# Shaping an antibody interface around a target glutamate

A glutamate flanked by leucines marks the site on succinate dehydrogenase assembly factor 2, from Thiomicrospira, where this antibody Fv is modelled to bind. All structures and binding outcomes here are computational estimates, and none has been measured.

Target sequence: MKNHQAWLNPIRIAARRGNLEAELLLDAYIDKVLSQQNNPELISQFTQLLEQDDQTLFDWLMHPDSSPPRFQSLITDIRKTYLTPS

Starting antibody: VH: QVQLVQSGAEVKKPGSSVKVSCKASGGSFSDSNISWVRQAPGQGLEWMGGIMLILDKANYAQKFQGRVTITADESTSTAYMELSSLRSEDTAVYYCARASEKFNGKAMDVWGKGTTVTVSS VL: QSVLTQPPSVSAAPGQKVTISCSGSSSNIGRDDVSWYQQLPGTAPKLLIYDNKPADSGIPDRFSGSKSGTSATLGITGLQTGDEADYYCGTVDRRTRPLMVFGGGTKLTVL

Co-folded model of the target and the binder:
């Protein structure tokens, strides 16, 4: 049984997207990384990422080089978390 | 207009493998999710797996995990599905289908005509 | 055995209305968009409805979709004999792995 952390609920809701690929990437990062740590700077950065509109966020997640430098490391880690088996 | 052209019908013996191809023409390949869906005679649609081309990530239905391999070759705009350890229950029509970004990668808006695979001894 | 449950068959006379139900769960229909596919005899499936709307302008407006809770419905009005087909609902399932799921299909007969 994983930690169920109610404080993540607003983040899970904010991470919902129409696009399948984007949602799968974001859900994996929340479940495997954010739920397993207590780093307020990382949580703040992730929340700032989620403030982007759907098309912008989709484009950055699919093409990390198109993202602003301040998000590139986070986006790379989000992709790695999903694409790397366990 | 995008079309998906599948390879021809196959007759196979139990225990062998089959590899079906699905070539896209008339549109973008790399932004698509390509799914493989089969339909046994008189039965419903069964999703086997797919590949999200933009991420180069294959996903498989649990029922087929370990027996199915889905790949793609962007240079030829072709996706492949290989099913191993065939048995008579694998006799079906195998469809490839595209789910485009227009439908959020979730709905199959273009379908191939199907490839009949018959497994008999 | 299907994750999404549909009635096996429905029938109605030409000109009548019919609905086809699709029951799922909170891990699929309850959080994701629903697709409806038509499969005419001897042909590949065709996308009719995505997210309760016609997939393209060629789909007659007598086909409609709706969704409530964990259930979805395909509505067909003004039935025509050419509507005889198998109809499948489909969606994404976030908890179980097959990821993409179909209902078991509903055979529509037009009398």
């Amino acid at each position: 049984m994983k930690n169920h952390q109610a404080w993540l609920n607003p983040i899970r809701i904010a991470a919902r997207r129409g696009n399948l690929e984007a949602e799968l990437l974001l859900d994996a990062y929340i479940d495997k990384v954010l739920s397993q740590q207590n780093n307020p700077e990382l949580i703040s950065q992730f929340t700032q990422l989620l403030e982007q509109d759907d098309q912008t966020l989709f484009d950055w997640l699919m093409h990390p080089d198109s993202s602003p430098p301040r998000f590139q490391s986070l986006i790379t880690d989000i992709r790695k978390t999903y694409l790397t088996p366990s | 207009q995008v079309q998906l052209v599948q390879s021809g019908a196959e007759v196979k013996k139990p225990g062998s493998s089959v590899k079906v191809s699905c070539k896209a023409s008339g549109g973008s390949f790399s932004d698509s999710n390509i799914s493989w869906v089969r339909q046994a005679p008189g039965q419903g649609l069964e999703w086997m797996g797919g590949i999200m081309l933009i991420l180069d990530k294959a996903n498989y239905a649990q029922k087929f995990q370990g027996r199915v391999t889905i790949t793609a070759d962007e240079s030829t705009s072709t996706a492949y599905m290989e099913l191993s350890s065939l048995r008579s229950e694998d006799t079906a029509v195998y469809y490839c289908a595209r789910a485009s970004e227009k439908f959020n990668g979730k709905a199959m808006d273009v379908w191939g005509k199907g490839t009949t695979v018959t497994v008999s001894s | 055995q299907s994750v999404l449950t549909q009635p096996p068959s429905v029938s109605a006379a030409p000109g009548q209305k019919v609905t086809i139900s699709c029951s799922g769960s909170s891990s699929n229909i309850g959080r994701d968009d629903v697709s409806w596919y038509q499969q005419l005899p001897g042909t590949a499936p065709k996308l009719l409805i995505y997210d309760n709307k016609p997939a393209d302008s060629g789909i007659p407006d007598r086909f409609s979709g709706s969704k409530s809770g964990t259930s979805a419905t395909l509505g067909i009005t003004g039935l025509q004999t050419g509507d005889e087909a198998d109809y499948y609902c489909g969606t994404v399932d976030r908890r179980t792995r097959p990821l993409m799921v179909f209902g078991g299909g509903t055979k529509l007969t037009v009398l």

Residues are numbered sequentially along each chain, not by an antibody convention. The glutamate, target Glu21, hydrogen-bonds with heavy-chain Asn33, while light-chain arginines face target Glu23 and Asp27. Each step makes one change to the best design so far and is judged against it.

## The CDR3 loops around target Leu20

The first step is heavy-chain K106Y, in CDR-H3. Lys106 hydrogen-bonds to the backbone of target Gly18 and rests against target Leu20. Given this change, the model expects greatly diminished binding, so lysine stays. The variant cannot be placed reliably on the target, leaving no contacts to interpret, though a rigid ring may fit poorly where a flexible chain lay.

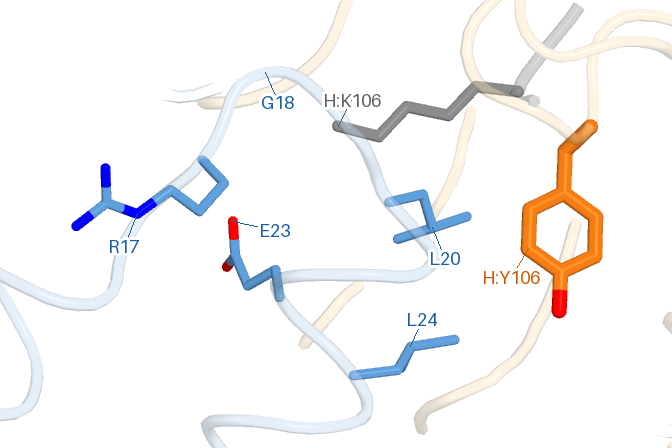
Heavy-chain K106Y, with the old side chain gray, the new one orange, and target Gly18, Leu20 and Glu23 blue. In every panel, a dashed line is a polar contact in that particular model; a bond that most other predictions lack is treated as absent in the text.

Heavy-chain N104S shortens a residue that lies against target Gly18 and Asn19 and shares a backbone hydrogen bond with target Leu20. Assuming the antibody acquires it, the complex is predicted to be less stable, and asparagine remains. Serine keeps the backbone bond and adds a hydrogen bond to the Gly18 backbone, but this apparently cannot replace asparagine's packing. Heavy-chain Ile54 also loses target His63.

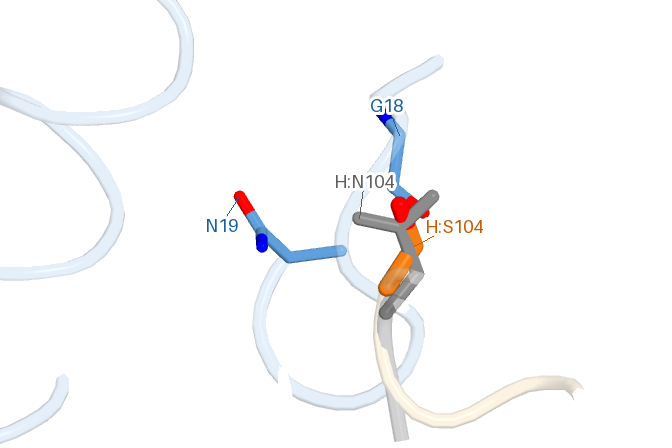
Heavy-chain N104S beside target Gly18 and Asn19.

Light-chain R94G, in CDR-L3, removes a side chain that forms salt bridges with target Glu23 and Asp27. The prediction is that the antibody binds better, and the change is carried forward. Glycine makes no lasting contact, and heavy-chain Ile54 leaves target His63. However, heavy-chain Lys106 now pairs with target Glu23, and heavy-chain Asn59 hydrogen-bonds to target Tyr82. Removing the arginine may let these neighbours settle more favorably.

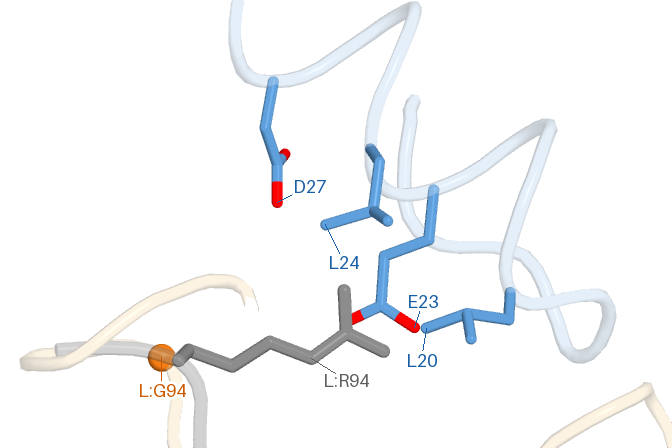
Light-chain R94G with target Glu23, Leu24 and Asp27.

## Around target Leu24, Leu25 and Tyr82

Heavy-chain L55D puts a charge in CDR-H2, where Leu55 now touches target Glu21, Leu25 and Met62. With this change, the model expects weaker binding, so leucine is retained. The antibody shifts, aspartate meets target Leu83 instead, and the hydrogen bond to target Tyr82 disappears. A carboxylate is probably ill suited to a greasy patch beside a glutamate.

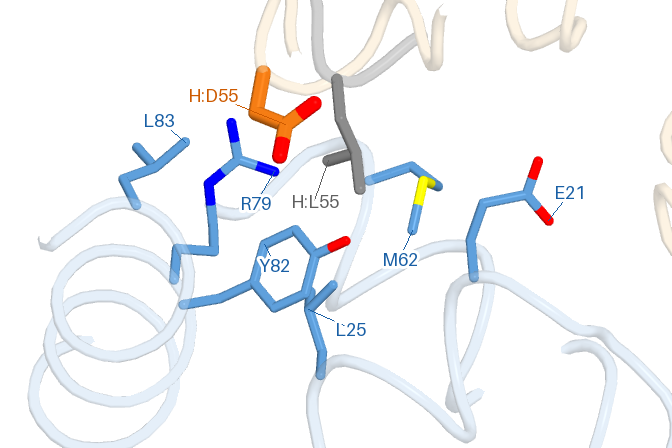
Heavy-chain L55D among target Glu21, Leu25, Met62 and Leu83.

Heavy-chain N59L replaces the CDR-H2 asparagine that hydrogen-bonds to target Tyr82. The resulting complex is predicted to be about as stable as before, and the change is not adopted. Leucine only grazes target Leu24 and Tyr82, while heavy-chain Lys106 gains a hydrogen bond to the backbone of target Arg17. The lost bond may be worth little, or the new one may offset it.

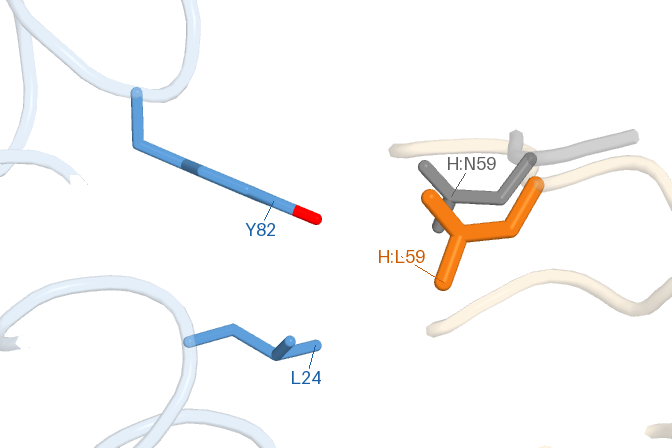
Heavy-chain N59L near target Leu24 and Tyr82.

Light-chain R97I alters a CDR-L3 arginine with no persistent target contact. It makes the antibody a poorer binder in the model, so arginine stays. Isoleucine just brushes target Leu24, and heavy-chain Lys106 again reaches the backbone of target Arg17. These contacts do not explain the decline.

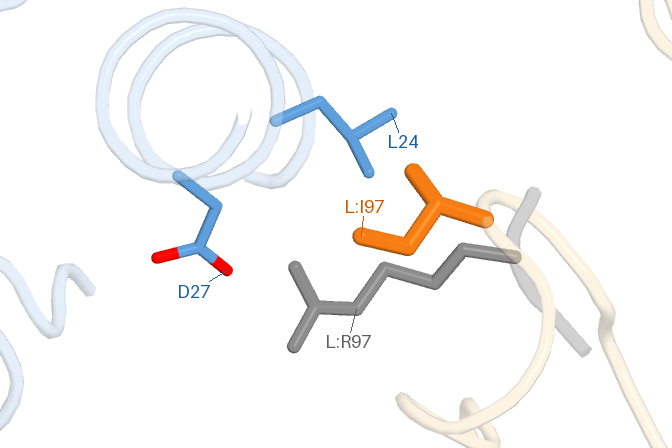
Light-chain R97I near target Leu24 and Asp27.

## The centre at target Leu20 and Glu21

Heavy-chain N33T exchanges the CDR-H1 asparagine that hydrogen-bonds to target Glu21. Given threonine here, expected binding is diminished, and asparagine is kept. Threonine scarcely reaches the glutamate, and heavy-chain Ile54 and Leu55 lose their hold on it too. The amide's reach and hydrogen bond probably help organize this region.

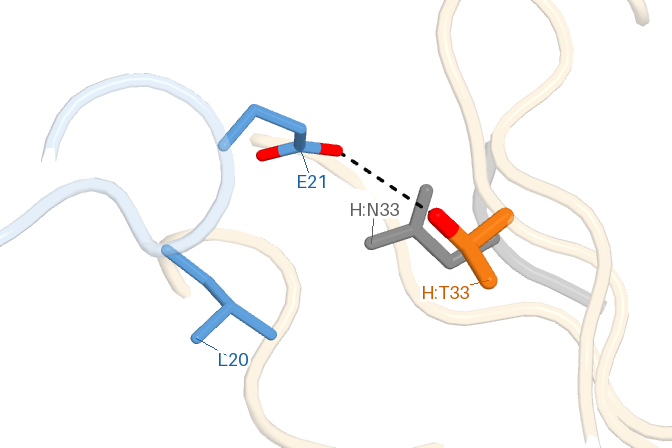
Heavy-chain N33T beside target Leu20 and Glu21.

Heavy-chain G105A adds a methyl group where CDR-H3 only skims target Leu20. With alanine in place, the computed stability is essentially unchanged, so glycine remains. Alanine does settle against Leu20, and heavy-chain Lys106 bonds to the backbone of target Arg17, but heavy-chain Ile54 loses target Glu21. The gains and loss may cancel.

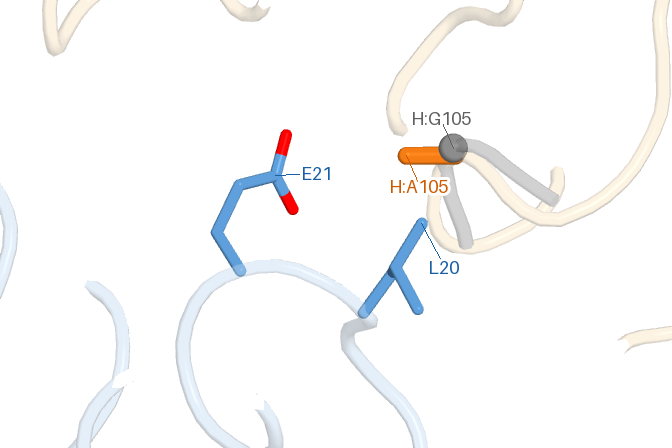
Heavy-chain G105A beside target Leu20 and Glu21.

## CDR-H2 against target Met62

Heavy-chain L55I moves the branch point of the side chain touching target Glu21, Leu25 and Met62. The antibody is predicted to bind worse, and the change is dropped. Isoleucine keeps Met62 and picks up target Tyr82, but gives up Glu21 and Leu25. Shape seems to matter here as well as hydrophobicity.

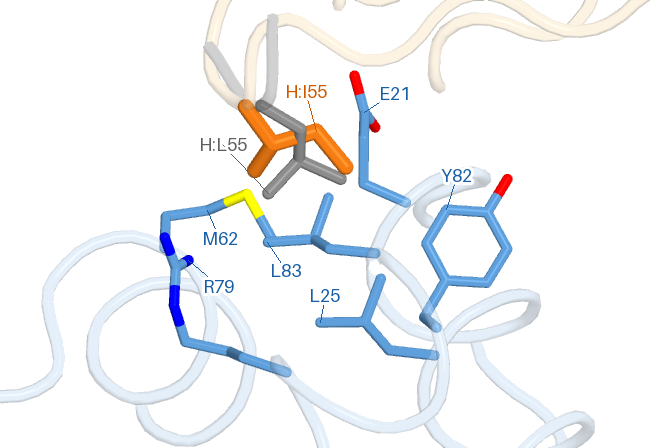
Heavy-chain L55I among target Glu21, Leu25, Met62 and Tyr82.

Heavy-chain L55Y offers the same target residues an aromatic ring in place of leucine. Given this change, the model expects much weaker binding, so leucine stays. Tyrosine keeps leucine's partners, adds target Tyr82 and Leu83, and hydrogen-bonds to the backbone of target Glu21, while heavy-chain Met52 loses Tyr82. The contacts alone do not explain so large a drop, though the ring may crowd a space that suits leucine.

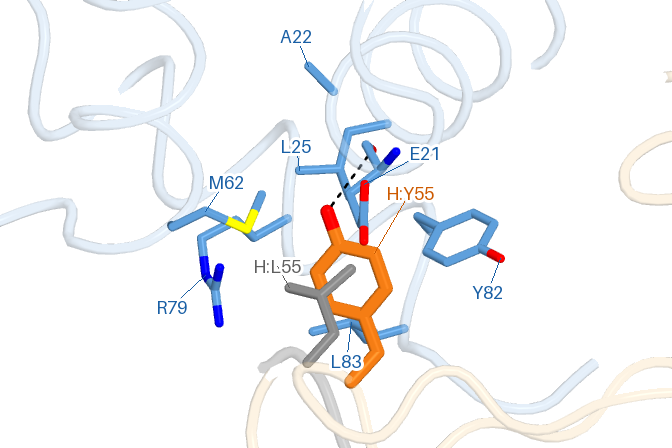
Heavy-chain L55Y among target Glu21, Leu25, Met62, Tyr82 and Leu83.

Next door, heavy-chain I54M replaces an isoleucine lying against target Glu21 and Met62. Assuming this change, the modelled complex is more stable, and methionine joins the best design so far. It keeps Met62 and trades Glu21 for target Phe58. A longer, flexible side chain probably reaches the aromatic ring more easily, and sulfur generally sits well against such rings.

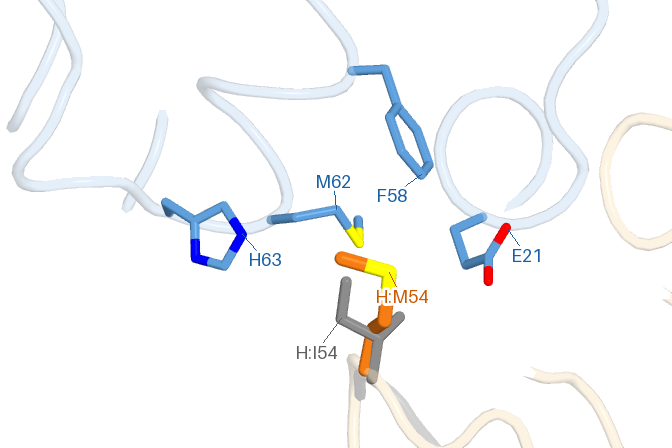
Heavy-chain I54M with target Glu21, Phe58 and Met62.

Heavy-chain M54D then swaps that partner of target Phe58 and Met62 for a short acid. This makes the antibody bind worse by prediction, so methionine is retained. Aspartate touches only Met62. Farther off, heavy-chain Asn59 loses its bond to target Tyr82, and light-chain Arg31 its salt bridge to target Asp27. Nonpolar reach toward Phe58 appears to be what sets methionine apart.

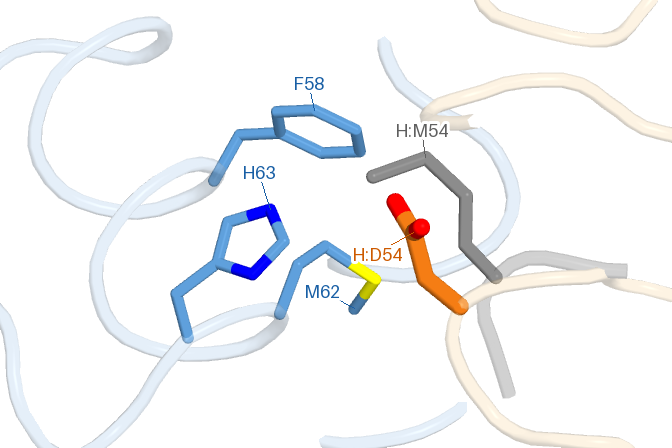
Heavy-chain M54D with target Phe58, Met62 and His63.

## Facing target Glu23 and Glu21

Light-chain D32N neutralizes a CDR-L1 aspartate that sits close to the like charge of target Glu23. Given asparagine, the model expects diminished binding, and aspartate stays. The amide hardly meets Glu23. Light-chain Pro98 replaces light-chain Leu99 against target Leu24, and the hydrogen bond to target Tyr82 is lost. Despite the apparent repulsion, aspartate may help position the surrounding loops.

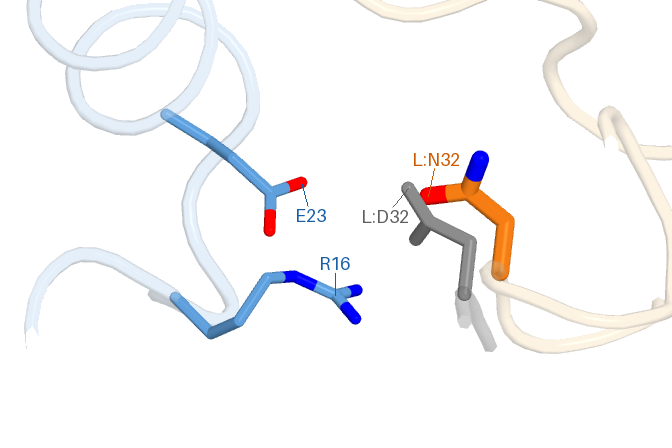
Light-chain D32N near target Arg16 and Glu23.

Heavy-chain E101R reverses the charge of a CDR-H3 residue resting on target Phe58. Once the antibody acquires it, the complex is predicted to be more stable, and the change is carried forward. Arginine keeps Phe58, hydrogen-bonds to target Asn19 and forms a salt bridge with target Glu21. The benefit likely comes from complementing the glutamate without sacrificing packing.

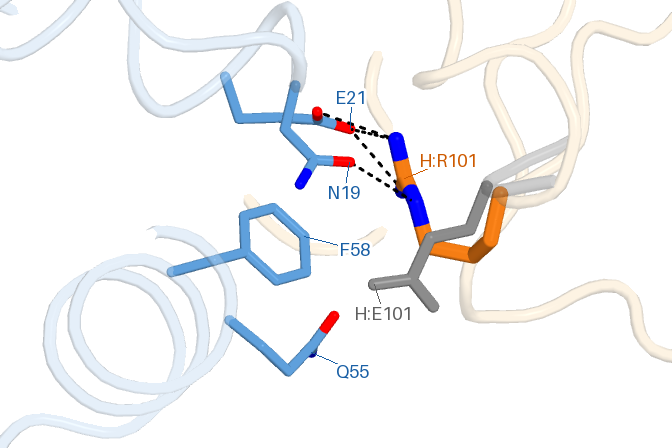
Heavy-chain E101R with target Asn19, Glu21 and Phe58.

Heavy-chain N33F puts a ring in place of the amide that hydrogen-bonds to target Glu21. The computed verdict is a far poorer binder, so asparagine remains. Phenylalanine leans on target Leu20, which heavy-chain Met52 no longer touches, and heavy-chain Leu55 loses Glu21. As with threonine, the missing hydrogen bond is a likely cause, perhaps compounded here by bulk.

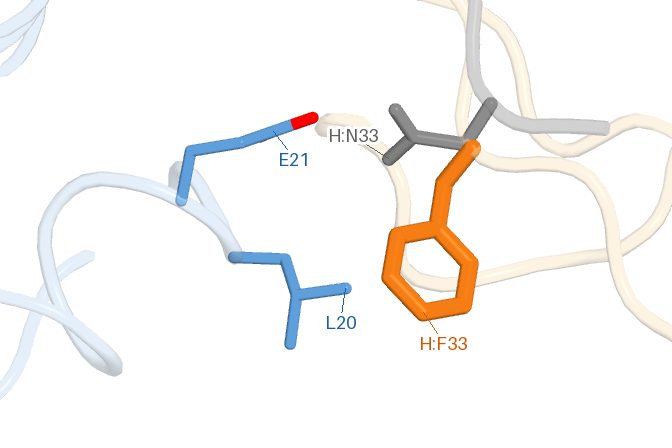
Heavy-chain N33F beside target Leu20 and Glu21.

## The whole interface

The best design overall combines light-chain R94G with heavy-chain I54M and E101R. It is predicted to bind far better than the starting antibody, and its interface is modelled with confidence.

Final antibody: VH: QVQLVQSGAEVKKPGSSVKVSCKASGGSFSDSNISWVRQAPGQGLEWMGGIMLMLDKANYAQKFQGRVTITADESTSTAYMELSSLRSEDTAVYYCARASRKFNGKAMDVWGKGTTVTVSS VL: QSVLTQPPSVSAAPGQKVTISCSGSSSNIGRDDVSWYQQLPGTAPKLLIYDNKPADSGIPDRFSGSKSGTSATLGITGLQTGDEADYYCGTVDGRTRPLMVFGGGTKLTVL

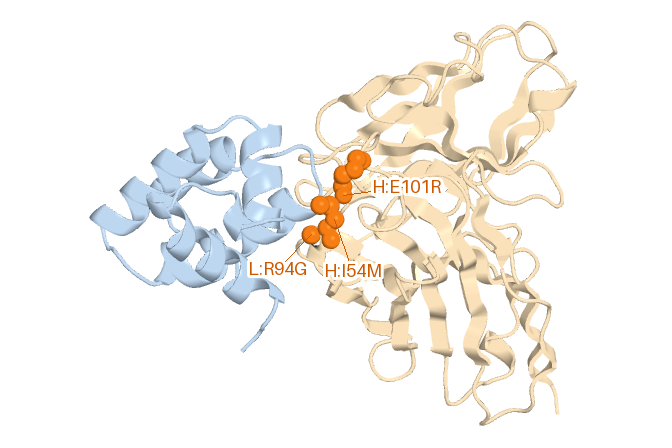
The final complex, with the target pale blue, the antibody pale orange, and the side chains that differ from the start as orange spheres.

The predictions favor polar partners for target Glu21: asparagine at heavy-chain 33 and arginine at heavy-chain 101. Across target Leu25, Phe58 and Met62, they favor nonpolar side chains of particular shapes, namely a flexible methionine at heavy-chain 54 and leucine at heavy-chain 55. Heavy-chain Asn104 and Lys106 hold the target stretch from Gly18 to Leu20, and with glycine at light-chain 94, that lysine also pairs with target Glu23.

The predictions argue against the aromatic rings tried at heavy-chain 33, 55 and 106, acids at heavy-chain 54 and 55, and shorter polar residues at heavy-chain 33 and 104. They also favor keeping light-chain Asp32 and Arg97, although neither shows an obviously helpful contact with the target.